How does a binder grip a surface where short helices and loops set acidic side chains beside aromatic rings, small nonpolar groups and exposed backbone? Polar groups need partners to replace the water they give up, while nonpolar patches need a close fit. That is the problem posed by this site on a PRC-barrel domain protein from Nocardioides.

The target sequence is: MASTATDQSSLARLEDVDAVLAHASDDLTGQTVVDPNGHRVGEVDGLIIDLDERRARLLIVASGGQLGLARVRRLLPVDAVTRIDDRVHIEVAHEDVHSGAEYRPGVGPSPRYADVYAHYGYSPYWDASYVSPYFLRRT

The starting binder, a nanobody, is: DVQLVESGGGVVQPGGSLRLSCVASGYTSSIYAMGWYRQAPGKEREKVAHIRDGGYTGYADSAKGRFTISRDESKNTVYLQMNSLRPEDTAAYYCRAYDRSSGKFYWGQGTLVTVSS

Computed backbone of the complex, before any changes:
């Protein structure tokens, strides 16, 4: 069906490329992420962007890194974002984020991260029936 | 490849209940997550509920408190218990499975649920 090229994506970590976001407001780096009950999940440490559309597809959410605690980064689809004010509000519980696999930046082309979409039950953005979420529509 | 067959759809009055089933067959040993999605006429497909390894579940706001997703011991069958049904629940309901080894999502053909007097 699809070629081997479909195992690779046009995704990249923003800080690793010279791409300019189509919408600067996609860049939430530094903002605190809170779950539906106001529990702190972590902070936005970076973005995974779609080089074709120059839009953020996943947030890199970091937690820990204080005295004695390791800093752990995890991917969160932008589909989870429900509101942005002085914080980034998401619809999933902090436990679901913290049970996700650790993200470690790699060398070479980024994968599609299908496991991350499956973890949260989201449709991936490359699905023909994909519906743009709040995050992408707000601009 | 994974094949999914839904069943349990039908016509029910408001306030009624239905139980949907979805059976996966084929190479099912690495299915990580299964879920239910629905599409009403003229509307976009939306998540209803999902269940993944470890028994973790997630629900859309429209389903919380009324619908319950569950999965049998084999992890090849997923159920959606739908209680307190409303006319706005009328839709085609699709099962989806995510196979971790292939990285692919598979869809069933759907089962129709109609909630009307």
């Amino acid at each position: 069906m699809a070629s081997t090229a479909t195992d690779q994506s046009s995704l990249a970590r923003l800080e690793d490329v010279d791409a300019v976001l189509a919408h600067a407001s996609d860049d939430l780096t530094g903002q605190t992420v809170v779950d539906p009950n106001g529990h702190r999940v972590g902070e936005v440490d970076g973005l995974i962007i779609d080089l074709d559309e120059r839009r953020a597809r996943l947030l890199i959410v970091a937690s820990g890194g204080q005295l004695g605690l390791a800093r752990v980064r995890r991917l969160l689809p932008v589909d989870a974002v429900t509101r942005i004010d002085d914080r980034v509000h998401i619809e999933v519980a902090h436990e679901d984020v913290h049970s996700g696999a650790e993200y470690r930046p790699g060398v070479g082309p980024s994968p599609r991260y299908a496991d991350v979409y499956a973890h949260y039950g989201y449709s991936p953005y490359w699905d023909a029936s994909y519906v743009s979420p709040y995050f992408l529509r707000r601009t | 490849d994974v094949q999914l067959v839904e069943s349990g759809g039908g016509v029910v009055q408001p306030g009624g209940s239905l139980r949907l089933s979805c059976v996966a067959s084929g190479y099912t040993s690495s299915i990580y997550a299964m879920g239910w999605y629905r599409q009403a006429p003229g509307k976009e497909r939306e998540k209803v509920a999902h269940i993944r390894d470890g028994g973790y579940t997630g629900y859309a706001d429209s389903a919380k408190g009324r619908f319950t997703i569950s999965r049998d011991e084999s992890k090849n069958t997923v159920y959606l218990q739908m209680n307190s049904l409303r006319p706005e629940d009328t839709a085609a309901y699709y099962c989806r499975a995510y196979d971790r080894s292939s990285g692919k999502f598979y869809w069933g053909q759907g089962t129709l649920v109609t909630v009307s007097s």

All the structures here are computational predictions, and every effect comes from scoring their interfaces, not from measurement. Numbering runs sequentially along each chain, not by an antibody scheme. Each trial is compared with the parent sequence, meaning the best design so far.

What happens if G58W puts a large ring into the binder's CDR2, where glycine makes no steady contact with the target? Predicted affinity is far lower. The variant has no reliable pose, so there are no new contacts to inspect. This parent may accommodate the bulk poorly, but the contacts do not settle the cause.

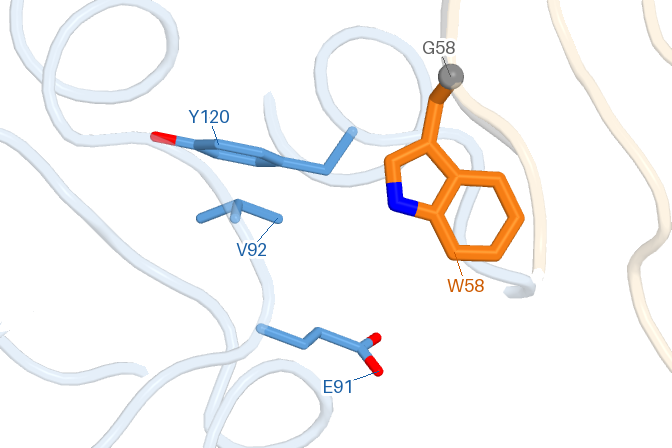
G58W is overlaid on the parent's pose near target E91, V92 and Y120, with the old side chain gray, the new one orange and target residues blue. The close-ups each come from a single predicted structure, whose polar contacts are dashed; the description keeps to bonds found in a majority of the models.

Can lysine stand in for arginine in R52K? This CDR2 arginine forms a salt bridge with target D96, hydrogen bonds to S99 and the H119 backbone, and packs against H119. The substitution leaves predicted affinity far lower, with no dependable placement of the binder. Charge alone is evidently insufficient, perhaps because lysine lacks a flat group that can both pack and donate hydrogen bonds.

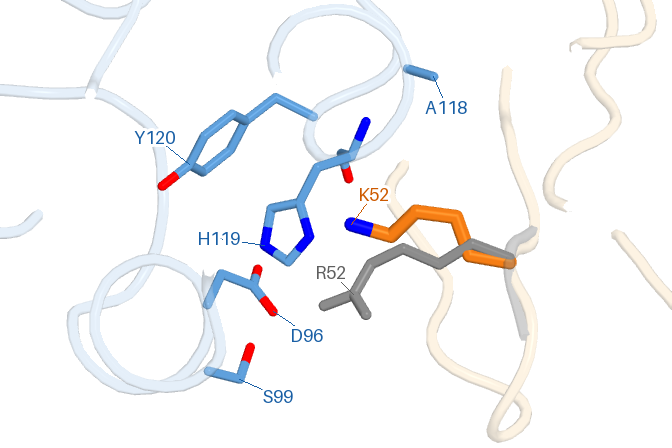
R52K is overlaid on the parent's pose beside target D96, S99 and H119.

What about R52G together with F105R? The first removes that same arginine, and the second replaces a CDR3 ring resting on target A118 and P124. Again predicted affinity is far lower, and the pose is uncertain. Stripping away a side chain and bringing charge to a nonpolar patch could each be costly, and this trial cannot separate them.

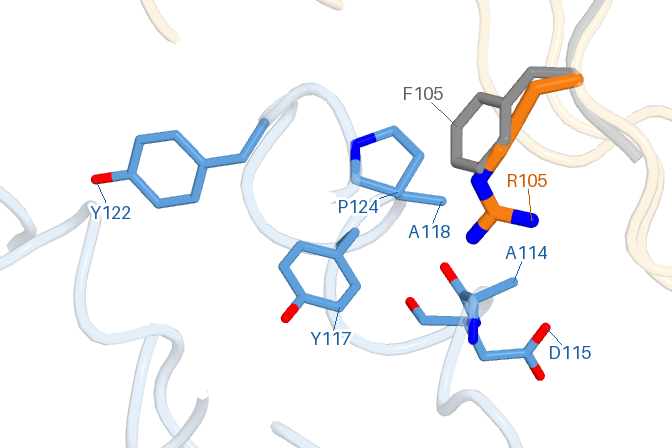
F105R is overlaid on the parent's pose near target A114, A118 and P124.

How does the binder respond to H50S with R100Y? Its H50, in CDR2, hydrogen bonds to the target's H119 backbone and packs against Y120 and G121, while R100, in CDR3, pairs with target D115. The pair gives far lower predicted affinity and no trustworthy complex. Serine may leave a gap and tyrosine cannot form the salt bridge, though either change could be responsible.

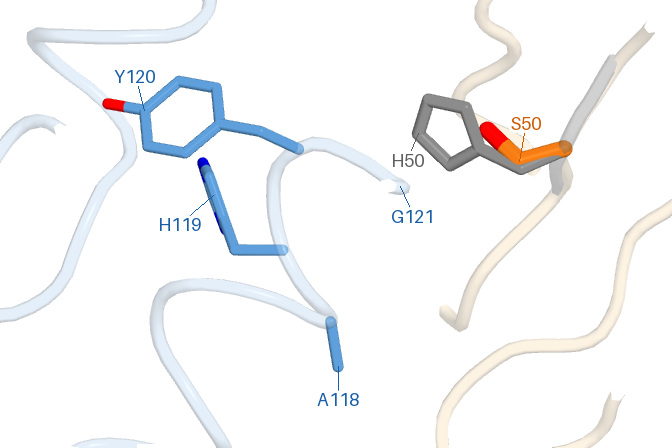
H50S is overlaid on the parent's pose beside target H119, Y120 and G121.

Suppose R52K is combined with Y98E: what then? Besides the arginine at target D96 and H119, this replaces a CDR3 tyrosine that lies against target A114, D115 and A118 and hydrogen bonds to D115. Predicted affinity is far lower, with no clear pose. A glutamate might be repelled by D115, but R52K alone already has this effect, so we learn little about position 98.

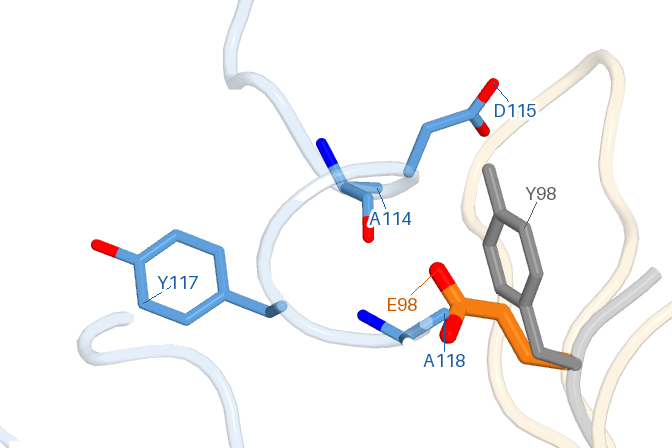
Y98E is overlaid on the parent's pose near target A114, D115 and A118.

What follows from changing two CDR3 arginines, with R96L and R100K? Binder R96 hydrogen bonds to the backbone of target Y122, and R100 makes the salt bridge to D115. Predicted affinity is far higher, and this variant becomes the parent sequence.

Now L96 packs against target S123, and K100 makes a backbone hydrogen bond with target R112. The binder's framework also gains contacts: Y37 bonds to the S123 backbone, E44 pairs with R137, and R45 touches S129, although binder H50 loses its bond to H119. A compact, uncharged leucine may let the target loop settle closer, but the credit belongs to the pair.

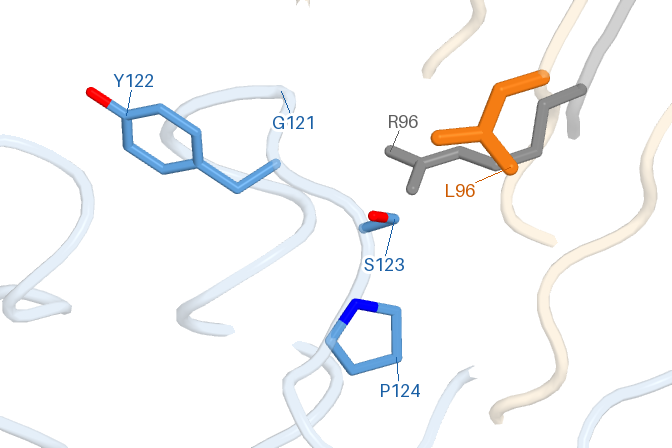
R96L is shown beside target Y122, S123 and P124.

Would this parent accept Y32D with R52Y? Its Y32, in CDR1, packs against target A118, and R52 still engages D96, S99 and H119. Here predicted affinity is far lower, and no convincing pose emerges. Aspartate is a poor chemical match for alanine's methyl group, and tyrosine may fit badly in the arginine's place, so both are suspects.

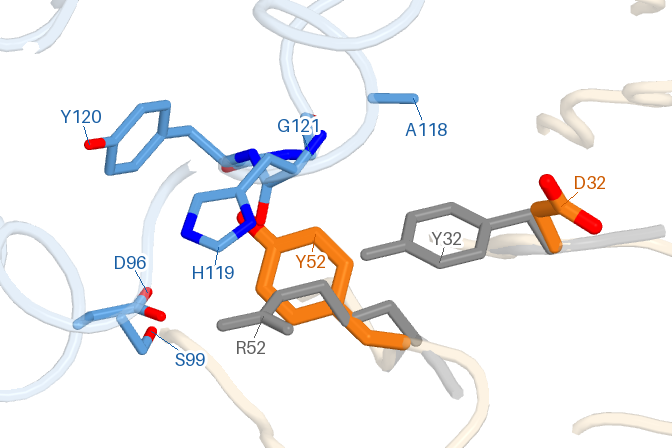
R52Y and Y32D are overlaid on the parent's pose near target D96, A118 and H119.

What do T57P and F105H do together? Binder T57, in CDR2, has no lasting target contact, whereas F105 now sits against target A114, Y117, A118 and P124. The result is far lower predicted affinity, without a reliable structure for the complex. Histidine may be too polar for that patch, or proline may distort CDR2.

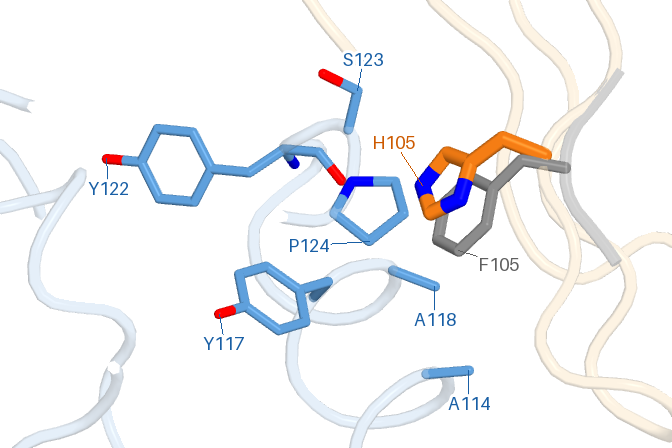
F105H is overlaid on the parent's pose among target A114, Y117, A118 and P124.

What if R52H alone replaces the arginine that reaches target D96, S99 and H119? Predicted affinity is essentially unchanged, and the parent keeps its arginine. Histidine retains only the packing against H119, while binder A33 gains contact with target A118 and binder Y56 with target D96. These may offset the lost polar bonds. The salt bridge is therefore dispensable in this setting, and a flat, nitrogen-bearing group that fits against H119 may be what arginine and histidine share.

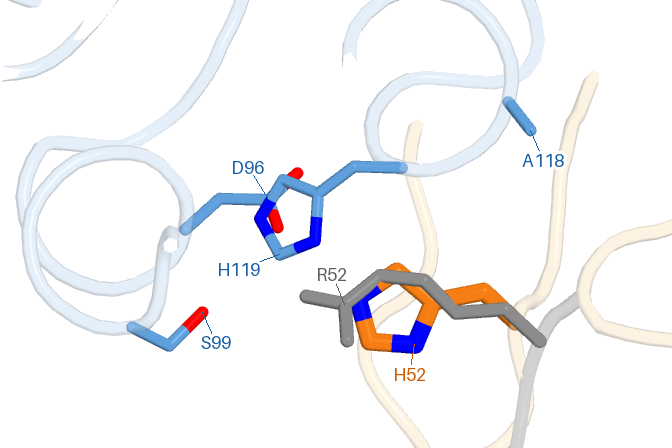
R52H is shown with target D96, S99 and H119.

Can proline take over the binder tyrosine's contact with target A118, in Y32P? With this single substitution, predicted affinity is far lower and the binder's position is unresolved. The ring may be needed to cover A118 or to support the shape of CDR1, which proline could also disturb.

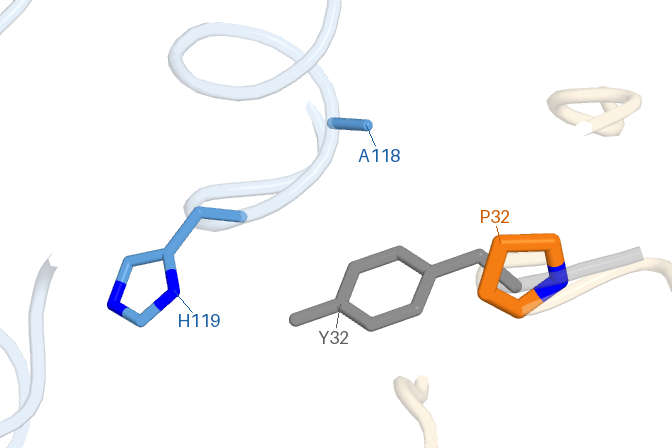
Y32P is overlaid on the parent's pose near target A118 and H119.

How do aliphatic side chains fare in Y32L with F105V? Both original rings touch target A118, and F105 also meets A114, Y117 and P124. Predicted affinity comes out far lower, with no dependable pose. Nonpolar character alone seems insufficient at one or both positions, possibly because the smaller side chains cover less surface.

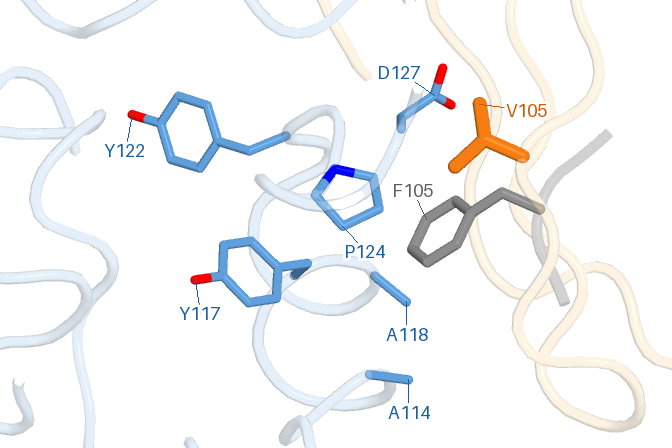
F105V is shown near target A114, Y117, A118 and P124.

What is the effect of H50W with K104L? In this parent, binder H50 bonds to the target's Y120 backbone and packs against Y120 and G121, while K104, in CDR3, makes no steady contact. Predicted affinity is higher, and both substitutions pass into the parent sequence.

The new W50 hydrogen bonds to the backbone of target A118 and packs against A118 and G121. Binder Y56 gains contact with target D96, while R45 leaves target S129. Indole offers a broad face and a hydrogen bond donor, which plausibly suits small residues with accessible backbone. L104 stays clear of the target, but an indirect contribution remains possible.

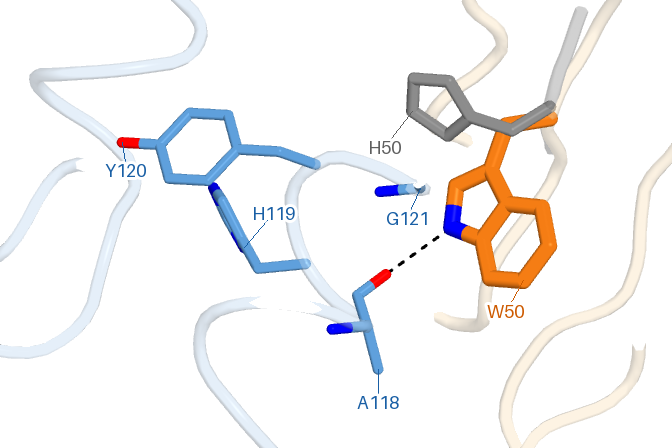
H50W is shown beside target A118, H119 and G121.

With W50 in place, what does R52Y do by itself? The binder's arginine is still paired with target D96 and bonded to H119. This trial gives far lower predicted affinity. The pose shifts, Y52 lands on target L51, and the binder loses the contacts of Y32 with A118, Y98 with D115 and W107 with D127. Flatness alone seems not to suffice, and tyrosine may be the wrong size or shape for the original site.

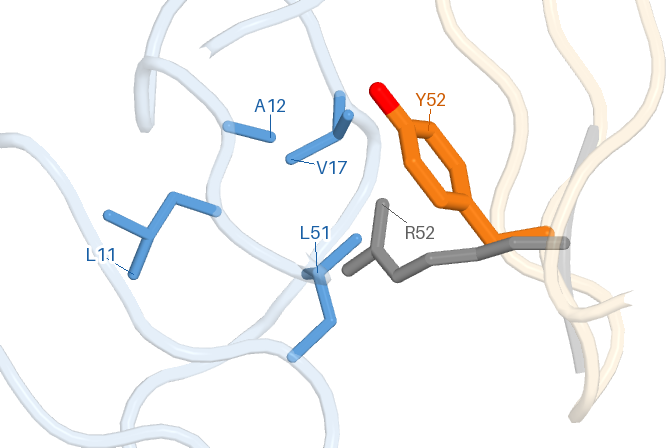
R52Y is shown near target L11, A12, V17 and L51, with the earlier binder overlaid on the new pose.

Where do Y98H and F105P lead? Binder Y98 packs on the target helix at A114, D115 and A118 and bonds to D115, while F105 covers the adjoining patch out to P124. Predicted affinity is far lower, and the binder finds no convincing position. Both replacements shrink the contact surface, and proline may also strain CDR3, but their shares are unknown.

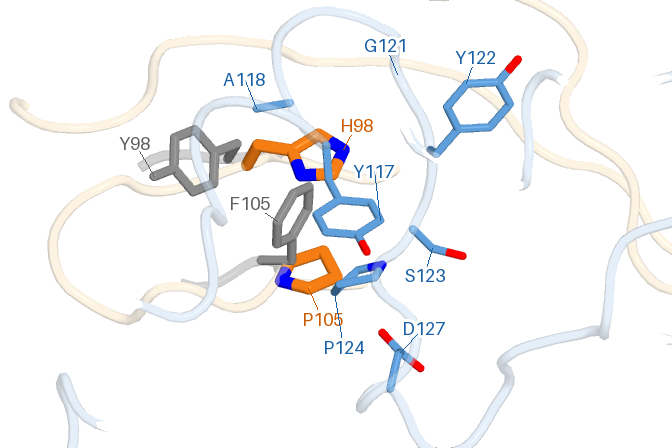
Y98H and F105P are overlaid on the parent's pose near target Y117, A118 and P124.

What does G58W do in the present parent, whose glycine still has no steady target contact? Predicted affinity is higher, and the tryptophan joins the parent sequence. W58 packs against target E91 and hydrogen bonds to its backbone, although binder W107 loses its packing on target D127. The same substitution was strongly unfavorable in the starting design. The intervening changes may have seated the binder so that the ring can extend the interface, though we cannot say which ones matter.

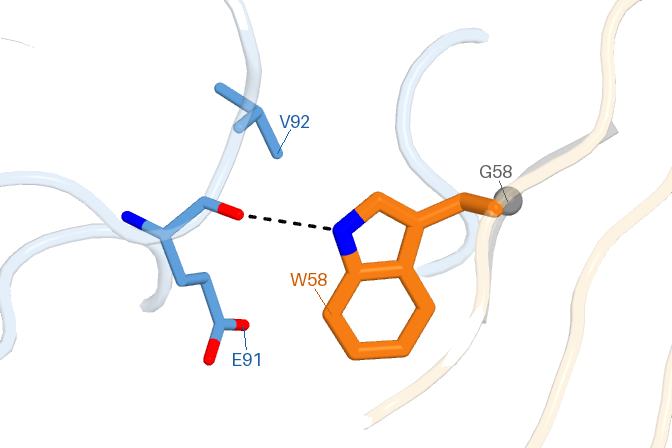
G58W is shown beside target E91 and V92.

What if W50H and W58N exchange these tryptophans for smaller polar residues? Binder W50 bonds to the target's A118 backbone and covers A118, Y120 and G121, and W58 holds E91. Predicted affinity is lower, so the parent stands. H50 bonds to the target's H119 backbone and packs on Y120 and G121, and N58 bonds to target D96. However, binder Y56 loses its packing on D96, and K100 loses a salt bridge that it makes with target D115 in the parent. The new hydrogen bonds apparently do not make up for these losses and the smaller rings and side chains.

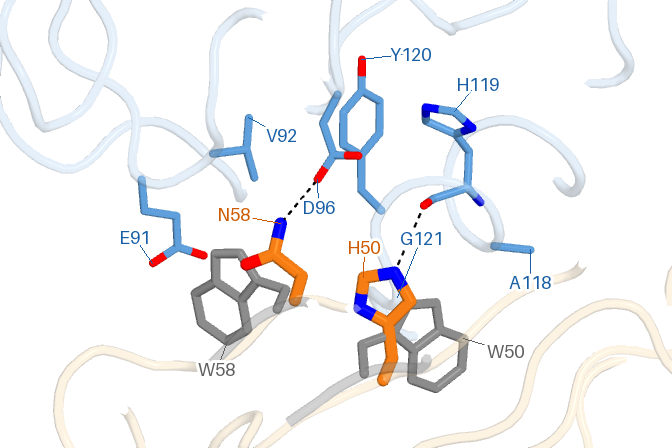
W50H and W58N are shown with target E91, D96, A118, H119, Y120 and G121.

The best design overall carries H50W, G58W, R96L, R100K and K104L. Its modelled interface is confident, and its predicted affinity is far higher than that of the starting binder.

Its sequence is: DVQLVESGGGVVQPGGSLRLSCVASGYTSSIYAMGWYRQAPGKEREKVAWIRDGGYTWYADSAKGRFTISRDESKNTVYLQMNSLRPEDTAAYYCLAYDKSSGLFYWGQGTLVTVSS

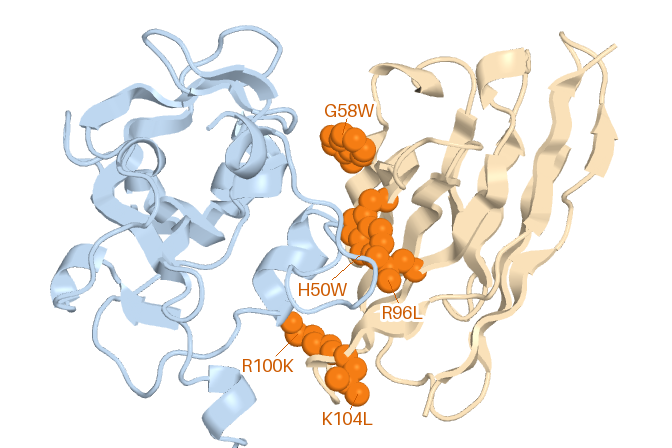
The final complex shows the target in pale blue and the binder in pale orange, with side chains that differ from the start as orange spheres.

So what does this target want? The predictions favor aromatic cover around target A118, supplied by binder Y32, W50, Y98 and F105, with leucine at binder position 96 against target S123. They favor hydrogen bond donors facing the target's backbone: framework Y37 and K47 along the stretch from Y120 to S123, W50 at A118 and, once the other substitutions are present, W58 at E91. Complementary charges complete the interface, with binder R52 at target D96, K100 at D115 and E44 at R137.

At binder position 52, the predictions favor arginine, tolerate histidine in the one setting tried, and disfavor lysine and tyrosine. They also argue against proline at position 32 and against shrinking or charging the aromatic residues, although most of that evidence comes from paired substitutions. Added bulk at the edge of the site is best judged in the design that will carry it.